Student: The target is a bacterial DUF4034 domain-containing protein: MRNRCAAIGLALALATAAQAQAQKPAPPQSPLSAAHTADTPEPDKSAQESAWDAYLHRVAAQLAGSGSGRDLAFAAILINLSVPPFLQEDADSRAPQWRQAALERAGQDVLAYQLLAARAPEREGELRSQAARRWLALEPSNLTALMWQALGPQELLVAARESRYADLHMYDGVRWMQSALLKHPPTAEELQAFGGGQPYRPEEGAAITAMGIWAAFELPGYRTLIDACKPERRGDAPSRDADCLHVAHLMTERSSTVLDEAFGLAIRRWLARTPAERAAVQSRRRQLDWLMHKSNPLSMQAGGDPFVRLLSDPSIHSEQQLLERMLKDAGRPLQPPPGWRLPVPKH

The starting minibinder is: FTVFLNNLKKFKSNMEEVVNMFTEDDTDEGEAGKKRRAAAKDFRDSAKDFVDAVSKLDPSKLSTKDLIKIVIEFRFMAQQKFLAVIDEYSKPSN

A model of the two together, with the target as the first chain:
């Protein structure tokens, strides 16, 4: 089993979203080793869960009342968090109006458009498309914004020639959503209702919620990119290899997520023609493996406090930066020592 | 907790979609193809088992620190296995 480099990047792109979802106090093992595998039907929604949903509805109404495009877009997301995603339903009939108002009022606010493009229901495809187009117009050099357009594989590669970086704005978005929740903190009565006798810390709850919302975003057009650059497409167009390498360079060198970097390194490996090119890819993957492997136990310390602190740090704009800061703050080197190998994972 | 679980399930679905971008046309019956599909299956099985285990926990007994630790642990598990998939699918197939 190969445990190469993109573990934290995917986890931090996908799993910064999933990091809203820790359930066990310092368990020594995975949740599968816990004594909670009993075959029990899913229970009815508890009073604790109803109180949490009511809190999110209150915050959504308060955000919508502010009238800014970003607040309206986030309000529409919050109102629907308890609805299973596959139902594509609005729990509150105001959500479509809030999404439309958000589009009209977002102006030059990239995050507002990003929230709409990534979370509006599929039946509002024109609204999603307008949000994505306005995002690209505001950031014409951002490959990520381009990947939200409905382009075919060759069209994407041609358009990406004008791209200069690939930025999901993940930490800016998560940090903003956390702060927006904390501007409307739970009341003492609400805290008592959610906590159910367990400690509930508002900053941790907001972080979990913000990360979960980000995790649940629809993906940009990674499929189109993979389809354009996979080895089966070798020779399809004279410029294809060069265009794929340009994109891969942006994703490895000018990106804000390790997922993007993992895709970029994979494309470079597909297209590599020399031992030097393969060695460069391998060297970066080895460093990423090191950063991820060493940052993981550090992020677990003190109940996850180092991770939550860095998540909230406004100087961090990429997953790569967060990994490096985790190690730097612990006094650890950013490069693996000679001979270091990624350990085989245990279950 | 419903919110937490909904987000976890969508995240799992997104990760499976990324894996599908690599696997859906892979019909190679050789040893390399078997390794790729085994890595993808290991990821899908592990992610499913994790979500299933989480879905059976009693939310009335969970603090926000408990939830953070579970997110971090899911991240570690998913990181190791998903990247193994990408590694296998980034190798030359010939």
């Amino acid at each position: 089993m190969r445990n190469r480099c993109a573990a934290i990047g995917l986890a931090l792109a996908l799993a910064t979203a999933a990091q809203a979802q820790a359930q066990k106090p310092a368990p020594p093992q995975s949740p599968l080793s816990a004594a909670h595998t009993a075959d029990t039907p899913e229970p009815d929604k508890s009073a604790q869960e109803s109180a949490w949903d009511a809190y999110l509805h209150r915050v959504a109404a308060q955000l919508a009342g502010s009238g800014s495009g970003r607040d309206l877009a986030f309000a529409a997301i919050l109102i629907n968090l308890s609805v299973p995603p596959f139902l594509q339903e609005d729990a509150d009939s105001r959500a479509p109006q809030w999404r439309q108002a958000a589009l009209e009022r977002a102006g030059q606010d990239v995050l507002a458009y990003q929230l709409l493009a990534a979370r509006a229901p599929e039946r509002e495809g024109e609204l999603r498309s307008q949000a994505a187009r306005r995002w690209l117009a505001l950031e014409p050099s951002n490959l990520t914004a381009l990947m939200w357009q409905a382009l075919g594989p060759q069209e994407l590669l041609v358009a990406a020639r004008e791209s200069r970086y690939a930025d999901l704005h993940m930490y800016d978005g998560v940090r903003w959503m956390q702060s927006a929740l904390l501007k409307h903190p739970p009341t003492a009565e609400e805290l008592q209702a959610f906590g159910g006798g367990q400690p509930y810390r508002p900053e941790e709850g907001a972080a979990i919620t913000a990360m979960g919302i980000w995790a649940a975003f629809e993906l940009p057009g990674y499929r189109t990119l993979i389809d354009a650059c996979k080895p089966e497409r070798r020779g399809d167009a004279p410029s294809r290899d060069a265009d794929c390498l340009h994109v891969a360079h942006l994703m490895t060198e000018r990106s804000s997520t390790v997922l993007d970097e993992a895709f970029g390194l994979a494309i470079r490996r597909w297209l590599a023609r020399t031992p030097a090119e393969r060695a460069a890819v391998q060297s970066r993957r080895r460093q990423l493996d090191w950063l991820m492997h060493k940052s993981n136990p550090l992020s677990m310390q003190a109940g996850g406090d180092p991770f939550v602190r860095l998540l909230s740090d406004p100087s961090i704009h990429s997953e790569q930066q967060l990994l490096e800061r985790m190690l730097k703050d612990a006094g650890r080197p950013l490069q693996p020592p000679p001979g270091w190998r990624l350990p085989v994972p245990k279950h | 907790f419903t919110v937490f679980l909904n987000n976890l399930k969508k995240f799992k679905s997104n990760m499976e979609e990324v894996v599908n971008m690599f696997t859906e046309d892979d019909t190679d019956e050789g040893e390399a193809g078997k390794k790729r599909r085994a890595a993808a299956k290991d990821f899908r099985d592990s992610a499913k088992d994790f979500v299933d285990a989480v879905s059976k926990l009693d939310p009335s007994k969970l603090s926000t620190k408990d939830l953070i630790k579970i997110v971090i642990e899911f991240r570690f598990m998913a990181q190791q296995k998903f990247l193994a998939v990408i590694d296998e699918y980034s190798k030359p197939s010939n």

Tutor: All structures and binding changes here are a model's predictions, not measurements.

Student: Binder Asp49, in helix 2, has no steady target contact. Does Asp49 to Ser make a better binder?

Tutor: No, they are predicted to be on par. Serine makes no steady contact either, which may explain the tie. The start remains the reference, our best design so far.

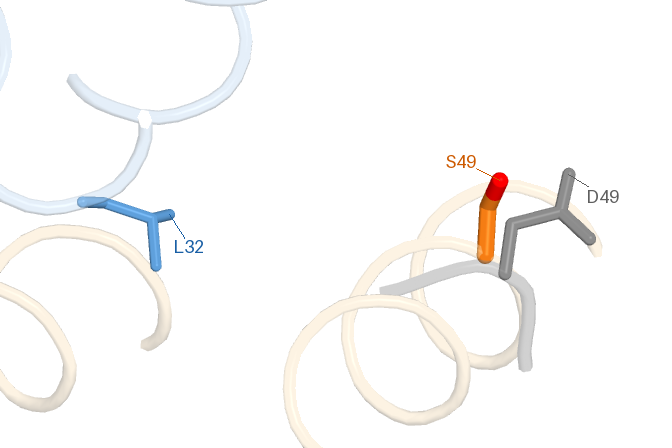
Asp49 to Ser near target Leu32, with the old side chain gray, the new one orange and target residues blue. Throughout, dashed lines are the polar contacts of just the one model drawn; the discussion ignores those that don't recur across predictions.

Student: Binder Lys65 forms salt bridges with target Glu204 and Asp305 but lies near positive Arg201. Does Lys65 to Glu reduce affinity?

Tutor: No, predicted affinity seems steady. The bridges give way to a backbone hydrogen bond with Glu204 and packing against target Gly303. Relief from Arg201's repulsion may also compensate.

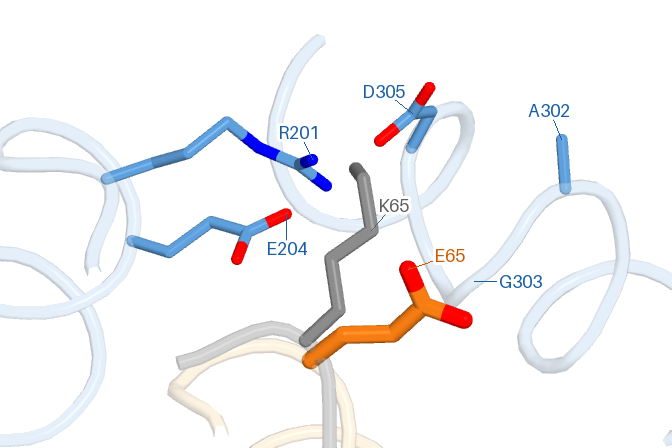
Lys65 to Glu with target Arg201, Glu204, Gly303 and Asp305.

Student: Binder Leu57 sits in a loop without lasting target contacts. Does Leu57 to His send binding up, down or nowhere?

Tutor: The prediction is flat, probably because histidine finds no partner either.

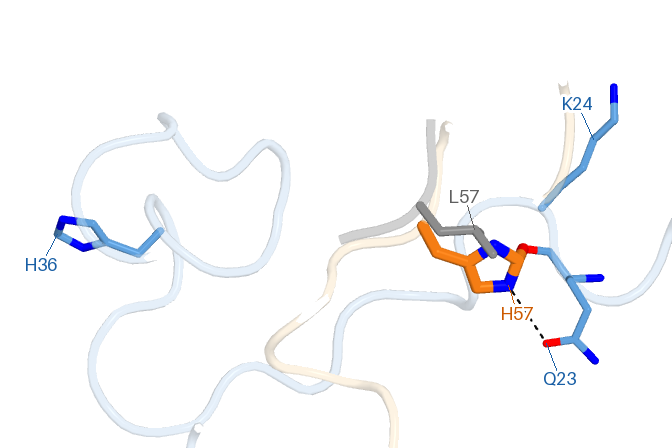
Leu57 to His near target Gln23, Lys24 and His36.

Student: In binder helix 1, Val3 touches target Trp52 and Leu81, and Asn7 touches target Gly212. Is Val3 to Leu with Asn7 to Gln better?

Tutor: No, modelled binding is comparable. Leucine adds target Ser82 and glutamine adds Ala216, but binder Asn6 loses a hydrogen bond, perhaps cancelling any gain.

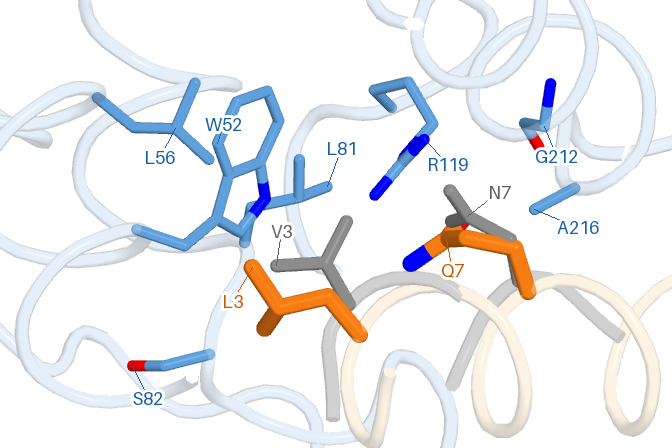
Val3 to Leu and Asn7 to Gln with target Trp52, Leu81, Ser82, Gly212 and Ala216.

Student: Returning to that packed valine and the free aspartate, does Val3 to Met with Asp49 to Trp reduce affinity?

Tutor: No, computed affinity holds. Methionine keeps valine's partners and reaches target Thr209, while tryptophan meets target Leu14. Valine seems large enough already.

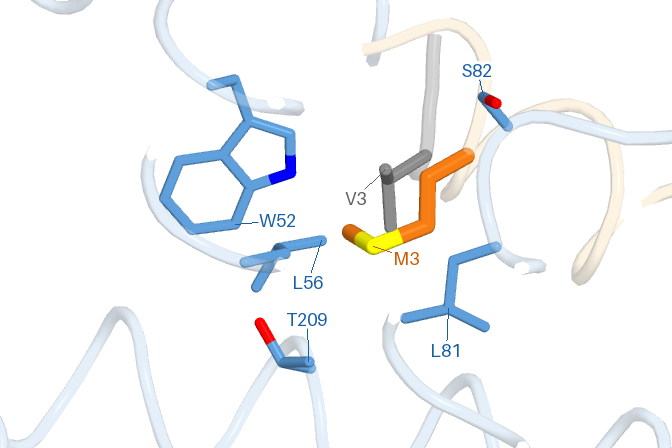
Val3 to Met with target Trp52, Leu81 and Thr209.

Student: Binder Asn7 rests on target Gly212, and Phe76, in helix 3, on target Asn296. Which way does Asn7 to Thr with Phe76 to Gln move binding?

Tutor: It stays flat in the model. Both contacts survive, and Gln76 adds a backbone hydrogen bond to target Gly9. The ring appears dispensable.

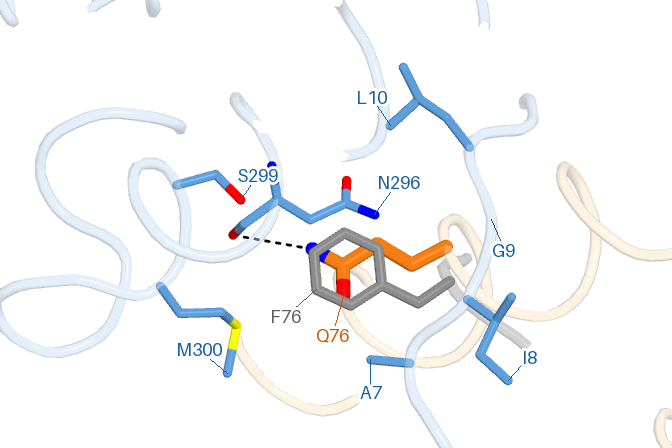
Phe76 to Gln with target Gly9 and Asn296.

Student: Binder Lys10 touches target Ala216 and pairs with Glu218; binder Phe82 touches target Leu10 and Leu259. Is Lys10 to Arg with Phe82 to Trp an improvement?

Tutor: No, the predictions are level. Arginine gains target Pro85 but loses the salt bridge and approaches positive Arg119. Tryptophan contacts target Leu259 and Ala262. Gains and losses may balance.

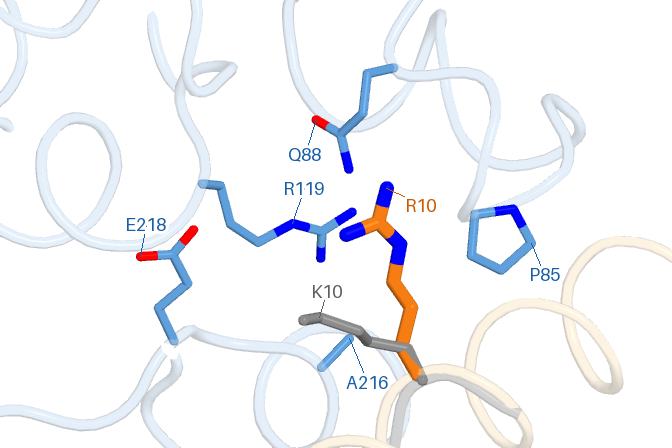
Lys10 to Arg with target Pro85, Arg119, Ala216 and Glu218.

Student: Binder Met21, in helix 1, lies against target Tyr222 and Arg223; binder Phe74, in helix 3, has no steady partner. Does Met21 to Ile with Phe74 to Ser reduce affinity?

Tutor: No, predicted affinity increases, and this becomes the reference. Isoleucine keeps both partners and adds target Ile226, while serine stays unengaged. The binder shifts, gaining packing on target Leu259, Ala262 and Gly304. A branched side chain may fit this largely hydrophobic patch better, but neither substitution can take sole credit.

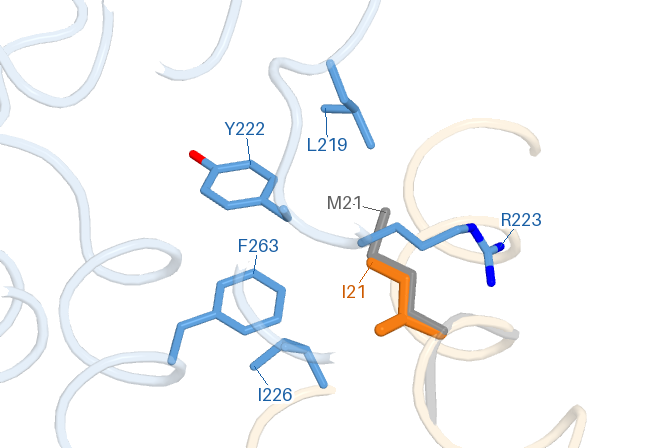
Met21 to Ile with target Tyr222, Arg223 and Ile226.

Student: Binder Phe82, in helix 3, now contacts target Leu259, Ala262 and Phe263. Up, down or flat for Phe82 to Val?

Tutor: Up, by prediction, so valine joins the reference. It only grazes Leu259, but neighboring binder Leu83 gains packing on target Val258 and Leu259, and trades packing on Arg285 for a backbone hydrogen bond. Removing the bulky ring may let the helix settle better.

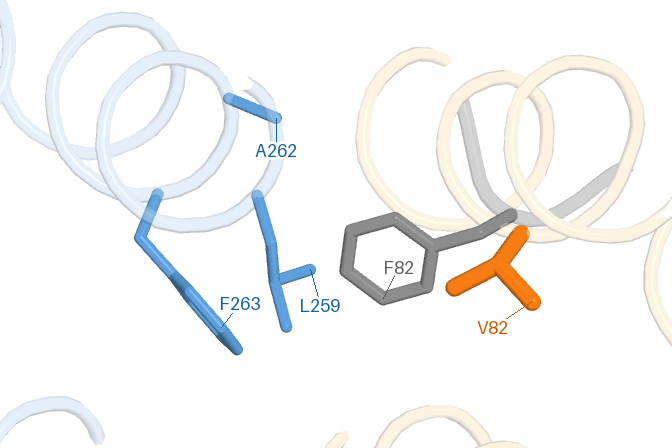
Phe82 to Val with target Leu259, Ala262 and Phe263.

Student: Binder Thr2 hydrogen-bonds to target Glu49, and binder Thr64 to target Glu204 and the backbones of Pro199 and Arg201. Is Thr2 to Lys with Thr64 to Leu better?

Tutor: No, it is expected to match the reference. Those bonds disappear, and lysine hardly reaches the target. Leucine lies against target Tyr200, Glu204, Gly205 and Ile208, where nonpolar packing may compensate.

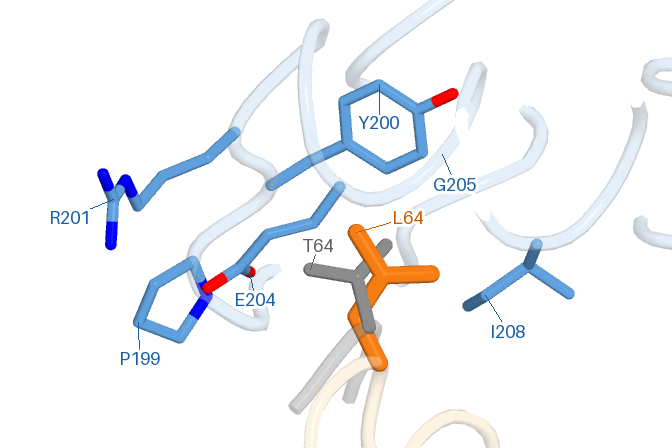
Thr64 to Leu with target Pro199, Tyr200, Glu204 and Ile208.

Student: Binder Asn6 hydrogen-bonds to the target backbone at Leu81, Ser82 and Val83. Does Asn6 to His weaken binding?

Tutor: No, modelled affinity seems unchanged. Histidine loses those bonds but rests against target Pro84 and Pro85, so ring packing may stand in for them.

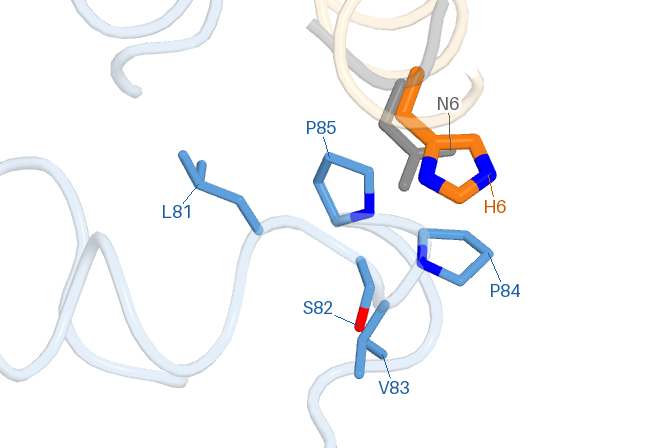
Asn6 to His with target Leu81 through Pro85.

Student: Binder Phe76 touches target Asn296 and Ser299; binder Gln79 touches target Val258 and Met292 and hydrogen-bonds to Glu319. Where does Phe76 to His with Gln79 to Phe take binding?

Tutor: The computed result is flat. Histidine keeps only Asn296, and phenylalanine only Val258. The contacts do not explain why these losses are tolerated.

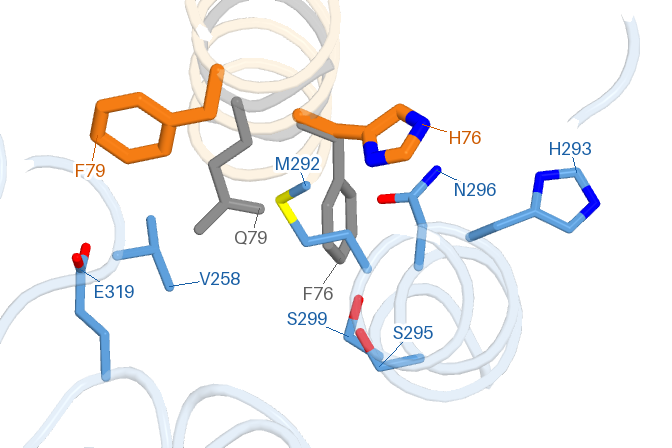
Phe76 to His and Gln79 to Phe with target Val258, Met292, Asn296 and Glu319.

Student: Binder Lys61, in a loop, just brushes target Gln198. Does Lys61 to Glu make a better binder?

Tutor: No, predicted binding is similar. Glutamate sits near negative target Glu42, but this position may be too peripheral for repulsion to matter.

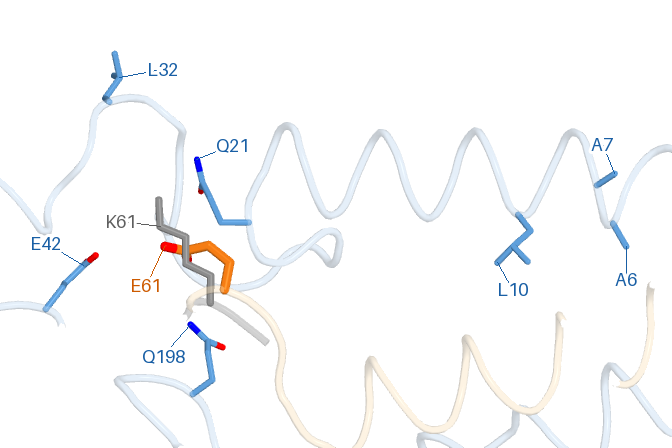
Lys61 to Glu with target Glu42 and Gln198.

Student: Binder Asn6 has its bonds to the target backbone, while binder Asp66 lacks a steady contact. Does Asn6 to Trp with Asp66 to Tyr lower affinity?

Tutor: No, it holds in the model. Tryptophan lies along target Ser82 through Pro85, and tyrosine meets target Leu14. Packing may again replace hydrogen bonding.

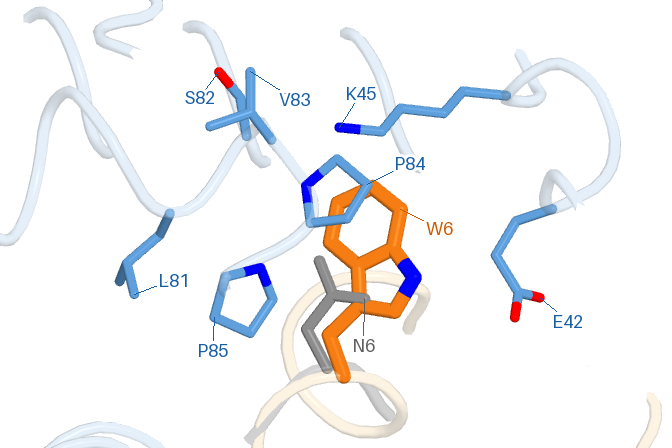
Asn6 to Trp with target Leu81 through Pro85.

Student: Binder Thr64 still bonds to target Pro199, Arg201 and Glu204. Up, down or flat for Thr64 to Lys?

Tutor: Flat, by prediction. Lysine retains only packing on target Tyr200 and Ile208. The binder shifts, and new contacts further along helix 3 may offset the lost bonds.

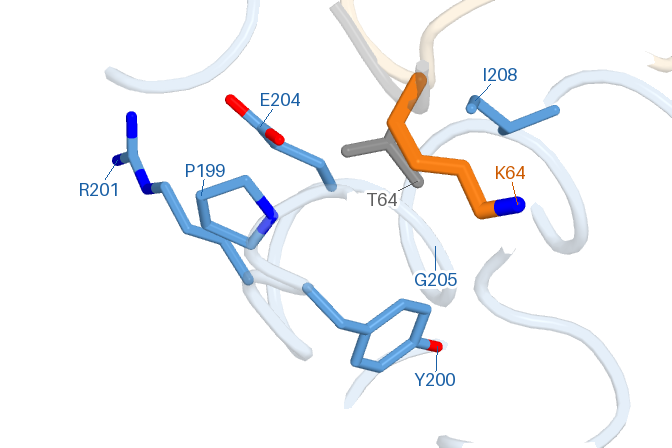
Thr64 to Lys with target Tyr200, Arg201, Glu204 and Ile208.

Student: Which design is best overall?

Tutor: The one carrying Met21 to Ile, Phe74 to Ser and Phe82 to Val, predicted to bind far better than the start, with a confidently modelled interface: FTVFLNNLKKFKSNMEEVVNIFTEDDTDEGEAGKKRRAAAKDFRDSAKDFVDAVSKLDPSKLSTKDLIKIVIESRFMAQQKVLAVIDEYSKPSN

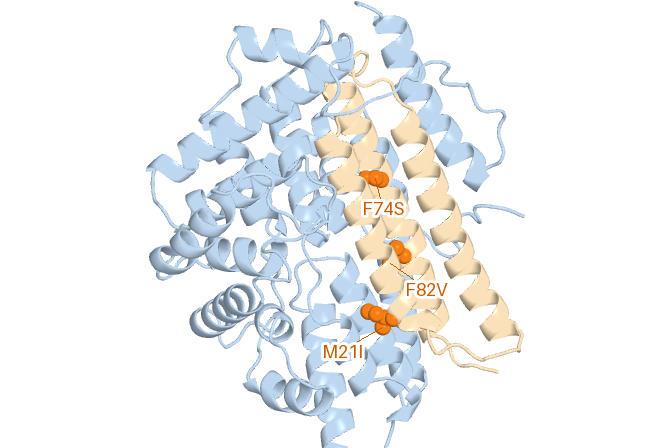
The final complex, with the target pale blue, the binder pale orange and side chains that differ from the start as orange spheres.

Student: What does this target want from a binder?

Tutor: The predictions favor well-fitted hydrophobic side chains on helices 1 and 3. Binder Val18, Ile21 and Phe22 cover the patch around target Ile226 and Phe263; binder Leu67, Ile68 and Val71 meet target Ile208; and binder Leu83 meets target Val258 and Leu259. Around these, positive binder Lys10 and Arg75 pair with target Glu218 and Glu319, and negative binder Glu24 and Asp87 with target arginines, though their individual worth is untested.

The clearest preference is for compact valine over phenylalanine at binder position 82, while Ile21 and Ser74 are favored as a pair. Positions 6, 64 and 65 tolerate quite different chemistry. Avoid a bulky ring at 82, and avoid enlarging side chains just to add contacts, which brings no predicted gain in the variants at 3, 6, 49 and 66.